# Minibinder contacts on the sheet and loops of Immunity protein 53

The site on bacterial Immunity protein 53 posed a problem of mixed chemistry. Hydrophobic side chains lay among acidic ones on its strands, bordered by largely polar loops, so a binder had to cover nonpolar surface while accommodating groups that are costly to remove from water. An 80-residue helical minibinder was varied against this site, each step being made on the current lead and compared with it. All structures and binding outcomes described here were computed, not measured.

Target sequence: MNKKWETYNPQWIVDIAKEQIPDKPEIIAALSKCIKAKIESRAYIYFVNGDNPNEPNSEWQFEENIMLEDKKNGTIVLDVLKENKIGGVEFLKYLK

Starting binder: SLTVEEQMREARVDAMAAVKKQSTVKDAKEAVEEGIEVLEAVAKANGNTPEALEELEDAVSALKESAGEFIEELEAEERN

Here is the predicted structure of the unmutated complex.
């Protein structure tokens, strides 16, 4: 199905991160800025265009994963990019 | 202490992170093979019990599926 960038409210993730990784305020701040998202599937939400991953001119410069635990959604994984960007959120329970 | 399931989940996420760092098909496939070796080591560290081997099979399948989607994107880019 066609996916498009739309307004998103990241507060639910911000709240989880404040509880579980309070020692990473730069990640929490970056999450707060994720107000536009492309919902690719039930398993993946993009906050940054994922085209041409890790190519020199790509916005998607992958750096690390951070695992968080959500009561409703189970384990989720943040795709953290360079320059304090959050690329997206993976919902592990839907990744087979 | 972590269960076998939790150890596999953590190792699979770490393996996928290593795959996601790559920008060529060849390097991504090598990262997948290294990730599988780590998952196998987790099962061995847990005694290769039937439970550990079942968790290994599930983790390897999940890693291959997720990495396959990423590698397909790299393949499309290299074709141009």
């Amino acid at each position: 199905m066609n996916k498009k960038w739309e307004t998103y409210n990241p507060q639910w993730i911000v709240d989880i991160a404040k509880e579980q990784i309070p020692d990473k305020p730069e990640i929490i701040a970056a999450l707060s800025k994720c107000i536009k998202a492309k919902i690719e599937s039930r398993a993946y939400i993009y906050f940054v265009n994922g085209d041409n991953p890790n190519e020199p001119n790509s916005e998607w410069q992958f750096e690390e994963n951070i695992m968080l635990e959500d009561k409703k959604n189970g384990t989720i994984v943040l795709d953290v990019l360079k320059e304090n960007k959050i690329g997206g959120v993976e919902f592990l329970k839907y990744l087979k | 202490s972590l269960t076998v399931e939790e150890q596999m989940r953590e190792a699979r996420v770490d393996a996928m992170a290593a795959v996601k760092k790559q920008s060529t098909v060849k390097d991504a496939k090598e990262a997948v093979e290294e990730g599988i070796e780590v998952l196998e080591a987790v099962a061995k560290a847990n005694g290769n019990t039937p439970e550990a081997l079942e968790e290994l099979e599930d983790a390897v399948s999940a890693l291959k599926e997720s990495a396959g989607e990423f590698i397909e994107e790299l393949e499309a880019e290299e074709r141009n």

In the starting model, binder helix 1 lay across the sheet. Its R9 rested on target M67, T75 and L92, its V13 on N65, M67 and V77, and its A17 on F62 and N65. Binder K20 formed salt bridges with target D79 and E90, while F70 in helix 3 met the target's loop at P53.

## Helix 1 and the neighbouring target loop

Step 1, R9M+A62D, gave a large predicted loss. Binder R9 had lain against target M67, T75 and L92, while A62 only grazed target K96. The mutations removed a positive charge and added a negative one, which may have suited the acidic site poorly, but the variant could not be placed reliably and neither mutation was tested alone.

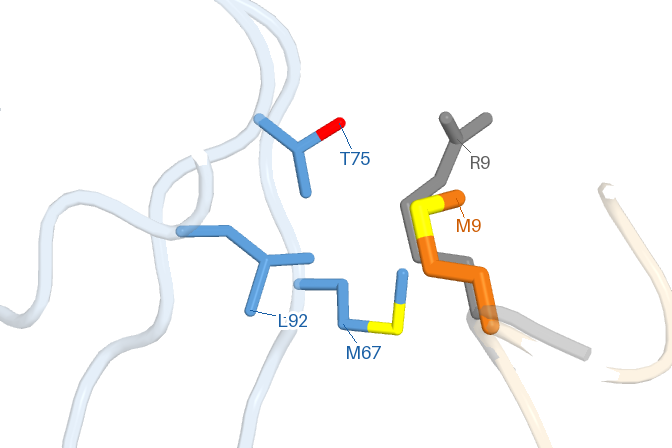
R9M is shown beside target M67, T75 and L92, with the old side chain gray, the new one orange and the target's residues blue. Dashes in these pictures mark polar contacts in a single prediction; the text counts only contacts that most of the models share.

Step 2, A17Y+K21F+Q22V, produced a much poorer predicted binder. Binder A17 and K21 had both touched target F62, and Q22 had made a backbone hydrogen bond with target N54. The new aromatic rings may have crowded this region, although no dependable pose emerged to confirm it.

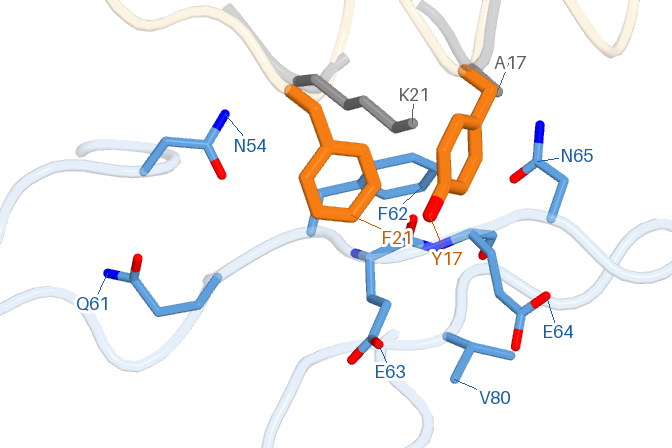
K21F and A17Y are overlaid on the earlier design's pose near target N54, F62, E64 and N65.

In step 3, R9W+R12D+S23D was expected to reduce affinity. Of the replaced residues, only R9 had been well seated, as R12 just brushed target L92 and S23 skirted target N54 and E55. The variant's position was uncertain, leaving both the bulky indole and the more negative charge as possible causes.

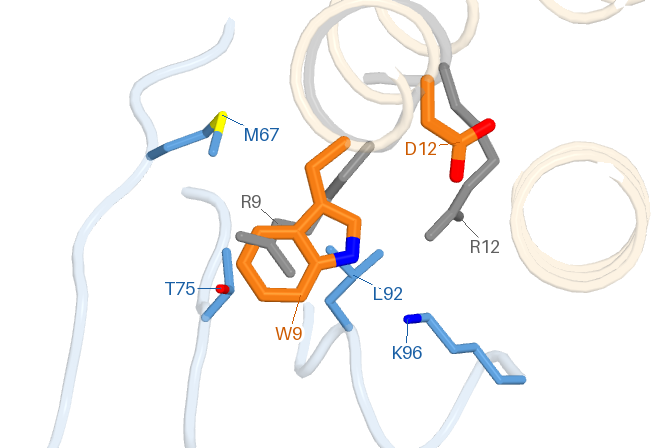
R9W and R12D appear with target M67, T75, L92 and K96.

Step 4, F70A, brought a predicted loss. The binder's phenyl ring had rested on target P53, a common pairing because proline stacks well against aromatic faces. Alanine was probably too short to cover that surface, though its contacts could not be established.

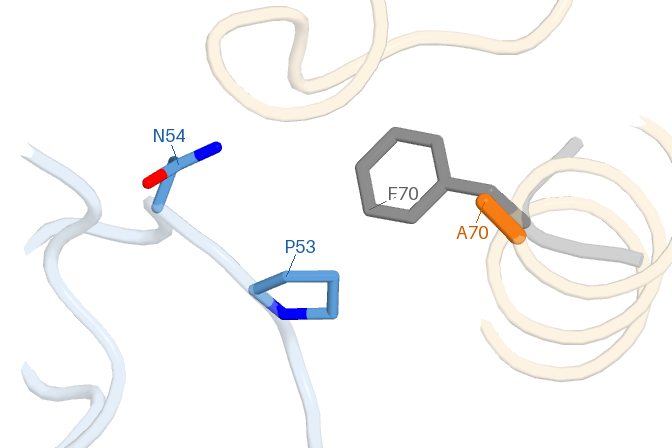
F70A is drawn next to target P53 and N54.

Step 5 combined R9Y+K21H+E73Y and was expected to reduce affinity sharply. Binder R9 had covered the patch around target M67, K21 had leaned on target F62, and E73 had hardly reached target G50 and P53. Rings replaced flexible, charged side chains at all these places, and without a trustworthy pose the loss could not be traced to any one.

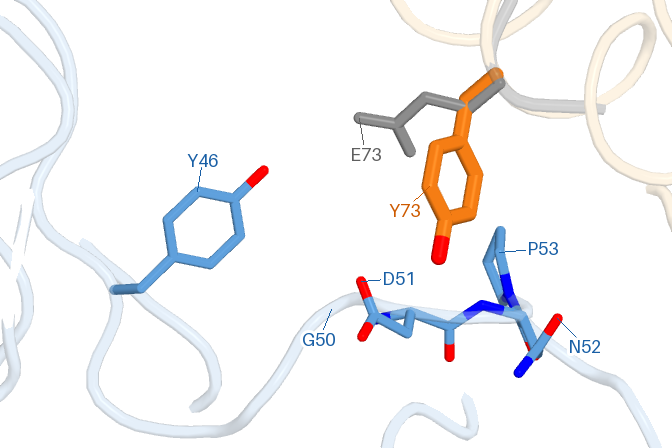
E73Y is superimposed on the earlier design's pose beside target Y46, G50, D51, N52 and P53.

Step 6, A17M, caused a large predicted loss. The binder's alanine methyl group had fitted against target F62 and N65. No convincing placement was found for the variant, but the result suggested that the helix ran too close to the sheet to accept a long side chain.

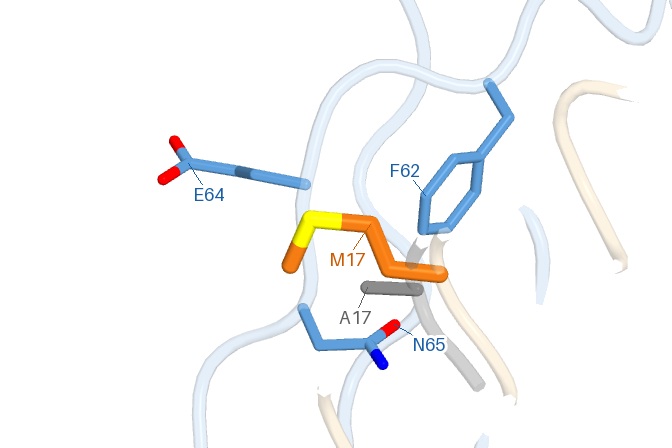
A17M is shown with target F62, E64 and N65.

F70W, in step 7, made a poorer predicted binder. How the indole would meet target P53 remained unresolved. Since alanine had also fared worse than phenylalanine, binder position 70 seemed to prefer an intermediate size. The starting design remained the current lead.

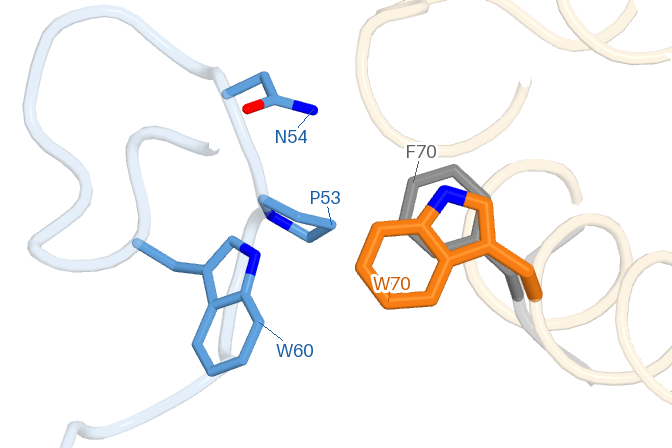
F70W appears alongside target P53, N54 and W60.

## The edges of the sheet and the loop around P53

Step 8, R9K+E69Y, was expected to enhance affinity greatly and became the current lead. Like the arginine, binder K9 lay on target T75 and L92, but it also hydrogen-bonded to T75 and formed a salt bridge with the target's E69. The binder's own position 69 had no persistent contact before or after. Elsewhere, binder D58 gained a salt bridge with target K96. Lysine's compact charged tip offered the likelier explanation, although the mutations were not separated.

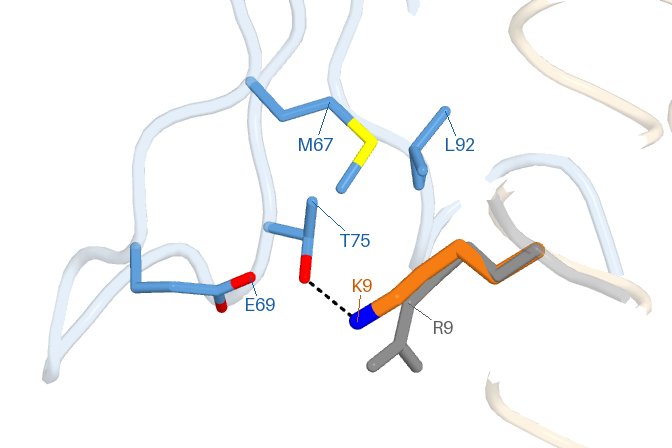
R9K is shown among target M67, E69, T75 and L92.

Step 9 applied A17M to this lead, with a large predicted loss. Whereas alanine here touched only target F62, methionine also reached N65, but binder V13 lost its backbone hydrogen bond with N65. The extra bulk plausibly disturbed the seating of the adjacent helical turn.

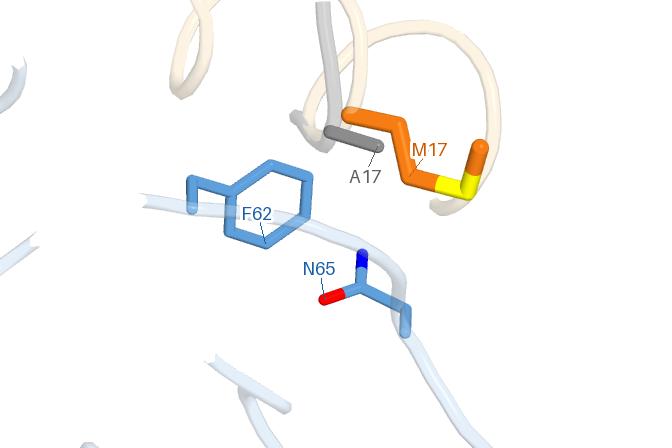
A17M is drawn against target F62 and N65.

Step 10, E73R, yielded a predicted gain and was carried forward. The binder's glutamate had touched target P53 while sitting near the negative charge of D51. Arginine formed a salt bridge with D51 instead, and relief of that repulsion apparently outweighed its new proximity to the positive target K38.

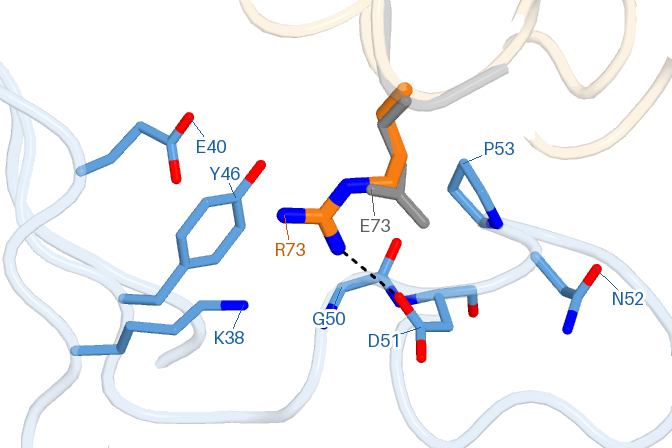
E73R appears with target K38, Y46, D51 and P53.

In step 11, A17M on the updated lead was expected to reduce affinity. Methionine spread from target F62 onto E64 and N65, yet the backbone hydrogen bond between binder V13 and target N65 disappeared again, as did the salt bridge from binder R73 to target D51. Broader local contact thus seemed to come at the expense of the overall fit.

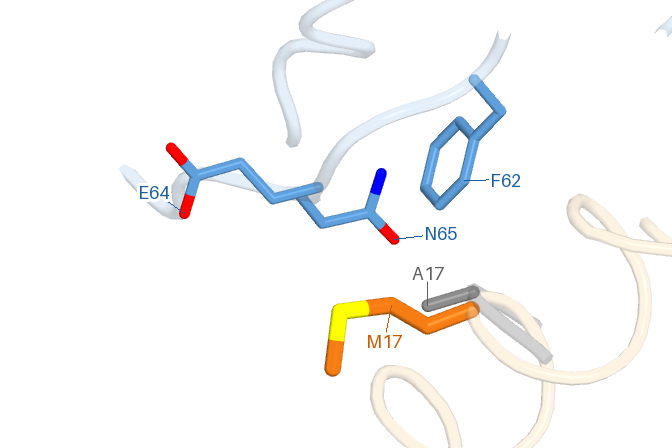
A17M is pictured near target F62, E64 and N65.

Step 12, K9Y+Y69S, gave a far poorer predicted binder. Tyrosine at binder position 9 still touched target T75, but gave up the hydrogen bond to it, the salt bridge with target E69 and the contact with L92. Binder Y69 had only skimmed target L95, and serine found no lasting partner. Binder R73 also parted from target D51. The changes pointed mainly to the missing lysine, without isolating it.

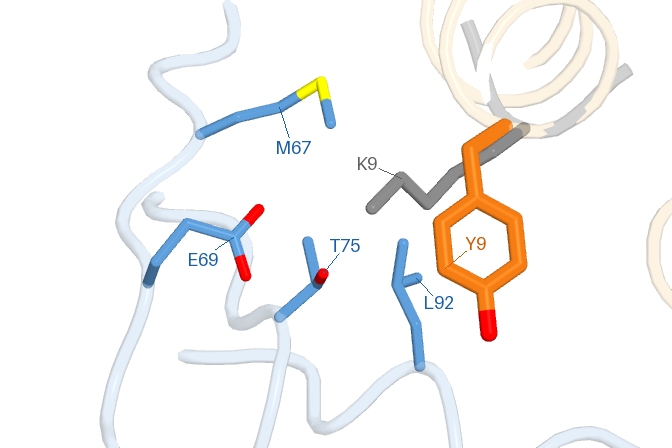
K9Y is shown beside target M67, E69, T75 and L92.

Step 13, F70H, made a better predicted binder, which became the current lead. Histidine kept a flat ring against target P53 while being smaller and more polar, perhaps a better match for this asparagine-rich loop. Binder M16 gained contact with target V77 and L92, and A17 with target N65, so the benefit may have been partly indirect. It came despite binder V13 losing its contacts with N65 and R73 its salt bridge with target D51, suggesting that neither pairing was indispensable.

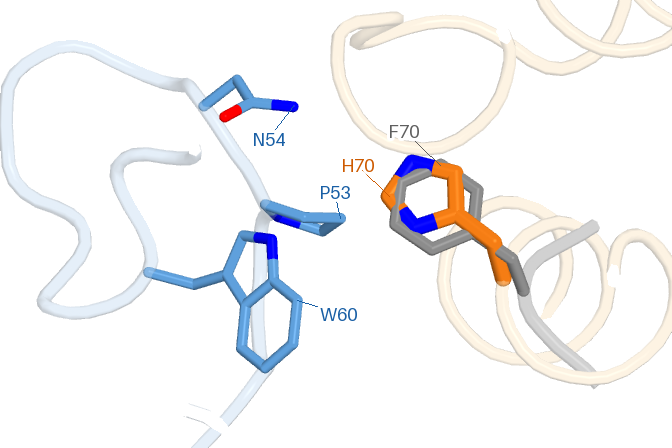
F70H is drawn with target P53, N54 and W60.

## The target's C-terminus, central sheet and rim

Step 14, E65I, left predicted affinity about the same and was not kept. Binder E65 had lain against target L95 and hydrogen-bonded to the K96 backbone. Isoleucine touched both residues but could not make that bond, and binder S61 lost its own bond to the same backbone. Added nonpolar contact may have roughly repaid the lost polar interactions.

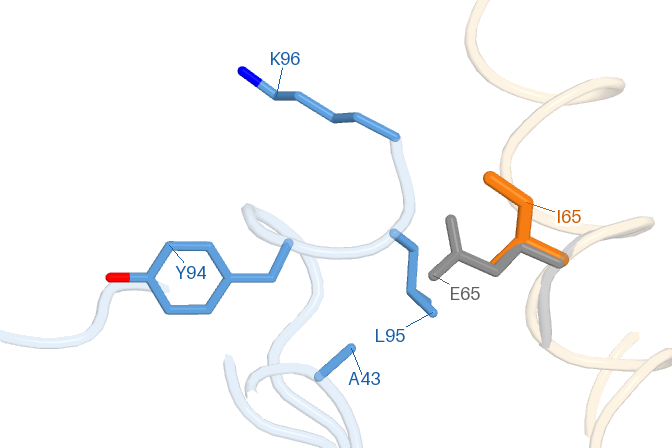
E65I appears next to target A43, Y94, L95 and K96.

Step 15, V13M+K20M, led to a large predicted loss. Binder M20 retained the backbone hydrogen bond with target N54 and lay on W60 and F62, but lysine's salt bridges with D79 and E90 were gone. Binder M13 kept valine's contacts with target M67 and V77 and added N65, while nearby M16 came away from target V77 and L92. Removing the positive charge from the acidic pair was a likely cost, though crowding by M13 could also have contributed.

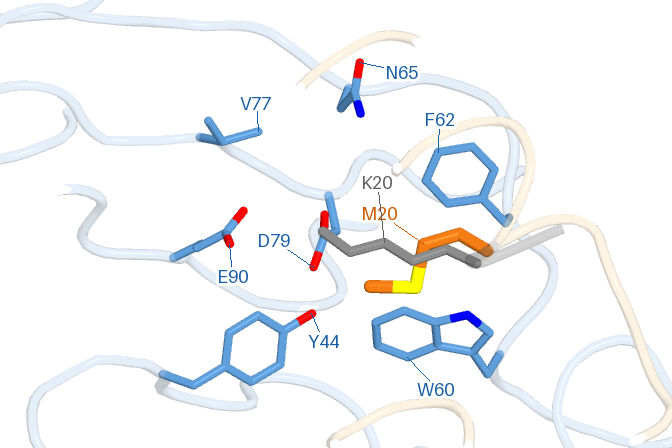
K20M is shown among target W60, F62, D79 and E90.

In step 16, K9M+R12Y+E65L was expected to reduce affinity substantially. Binder M9 stayed on target M67 and L92 without lysine's polar links to E69 and T75. Likewise, binder L65 stayed on target L95 without the hydrogen bond to K96, and Y12 took over arginine's contact with target L92. Because a nonpolar residue at binder position 65 had been tolerated in step 14, suspicion fell chiefly on K9M, although R12Y was not ruled out.

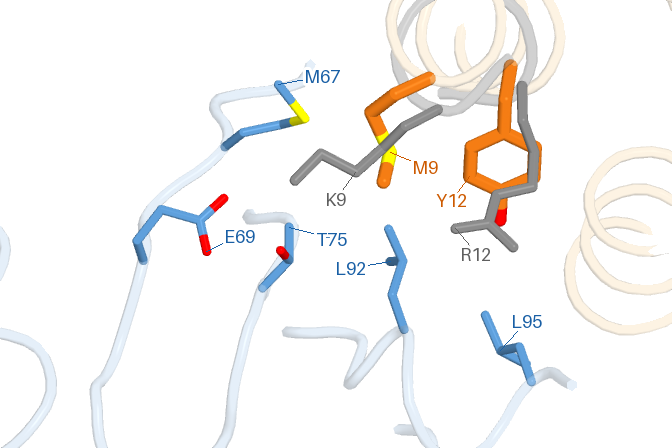
K9M and R12Y are drawn with target M67, E69, T75, L92 and L95.

Step 17, A17S+E72R, made no appreciable difference to predicted binding, and the current lead stood. Binder S17 kept contact with target F62 but not N65. At binder position 72, arginine removed a negative charge near target E40 without finding a stable partner. The result was consistent with position 17 accepting small residues, though opposing effects might have cancelled.

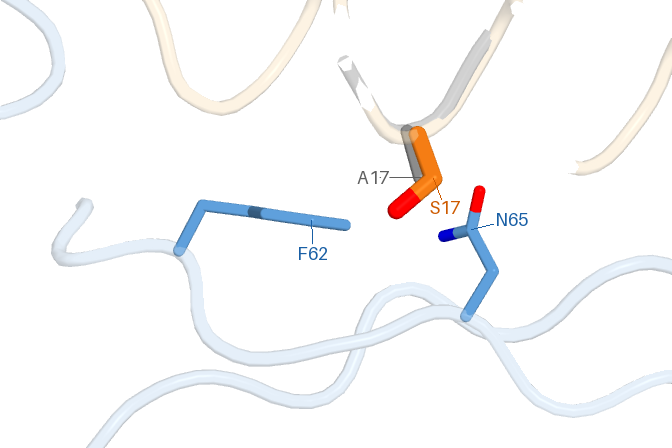
A17S appears beside target F62 and N65.

Step 18, R12G+K20E+E72D, resulted in a predicted loss. Binder E20 still met target N54 and F62, but placed a carboxylate near D79 and E90, where lysine had made salt bridges. Binder G12 lost arginine's contact with target L92, and D72 made no sustained contact. Charge repulsion was a plausible cause, and glycine may also have loosened the helix. New hydrogen bonds from binder R73 to target Y44 and Y46 perhaps softened the effect.

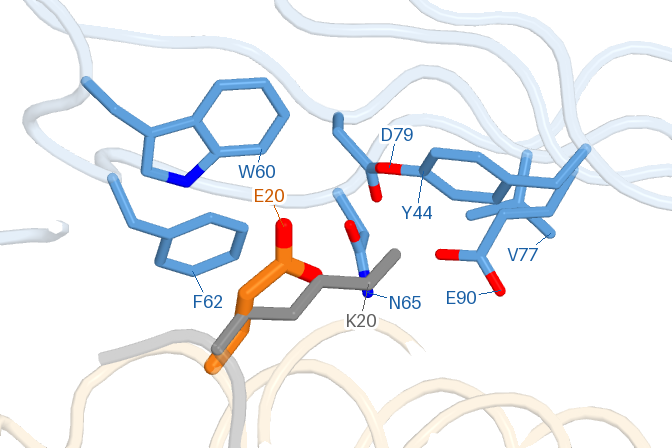
K20E is pictured with target Y44, F62, D79 and E90.

Step 19, E10Y+R12L+E77A, was expected to enhance affinity and became the current lead. Binder Y10 settled on target M67, which glutamate had scarcely touched, pairing an aromatic ring with a polarizable thioether. Binder A77 preserved contact with target N52 while removing a negative charge near E55. Binder L12 had less contact with target L92 than arginine had, and M16 gained contact with target E90. Better packing and reduced repulsion could both have helped, but their shares were unknown.

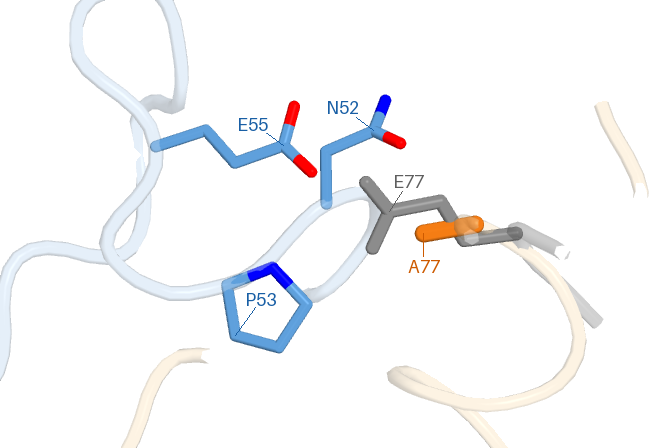
E77A is shown near target N52, P53 and E55.

## The interface as a whole

The best design came from step 19 and carried R9K+E10Y+R12L+E69Y+F70H+E73R+E77A. It was a far better predicted binder than the start, and its interface was modelled with confidence.

Final binder: SLTVEEQMKYALVDAMAAVKKQSTVKDAKEAVEEGIEVLEAVAKANGNTPEALEELEDAVSALKESAGYHIERLEAAERN

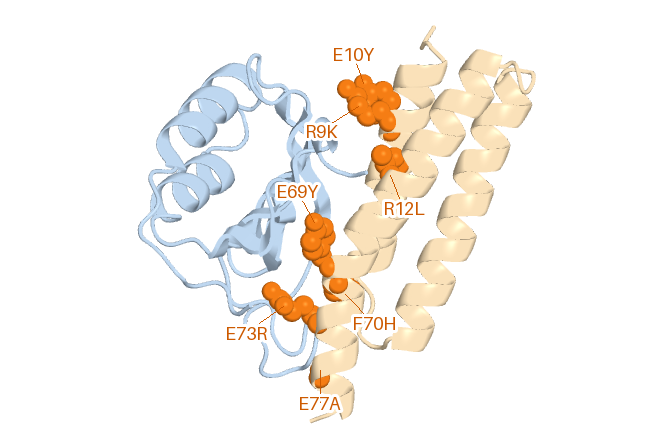
The whole final complex is shown with the target pale blue, the binder pale orange and the side chains that differ from the start as orange spheres.

Some contacts had shifted since their mutations were introduced. Binder Y69 now lay against target E40, S41 and Y44 and hydrogen-bonded to S41. Binder R73 rested on target Y46, G50 and P53 without its earlier salt bridge.

On binder helix 1, the predictions favored lysine at position 9, facing target E69 and T75, and lysine at position 20, facing target D79 and E90. Between them, binder Y10, V13 and M16 covered the hydrophobic surface of target M67, V77 and L92, while position 17 did best with a small side chain beside target F62. On helix 3, they favored a modest ring such as histidine at 70 against target P53, arginine over glutamate at 73 and, less certainly, a neutral residue at 77. Binder position 65 accepted either glutamate or isoleucine. The changes to avoid, as modelled, were bulk at 17, a very small or very large residue at 70 and acids placed beside the target's acids. Replacing either lysine was also disfavored, though only ever tested alongside other mutations.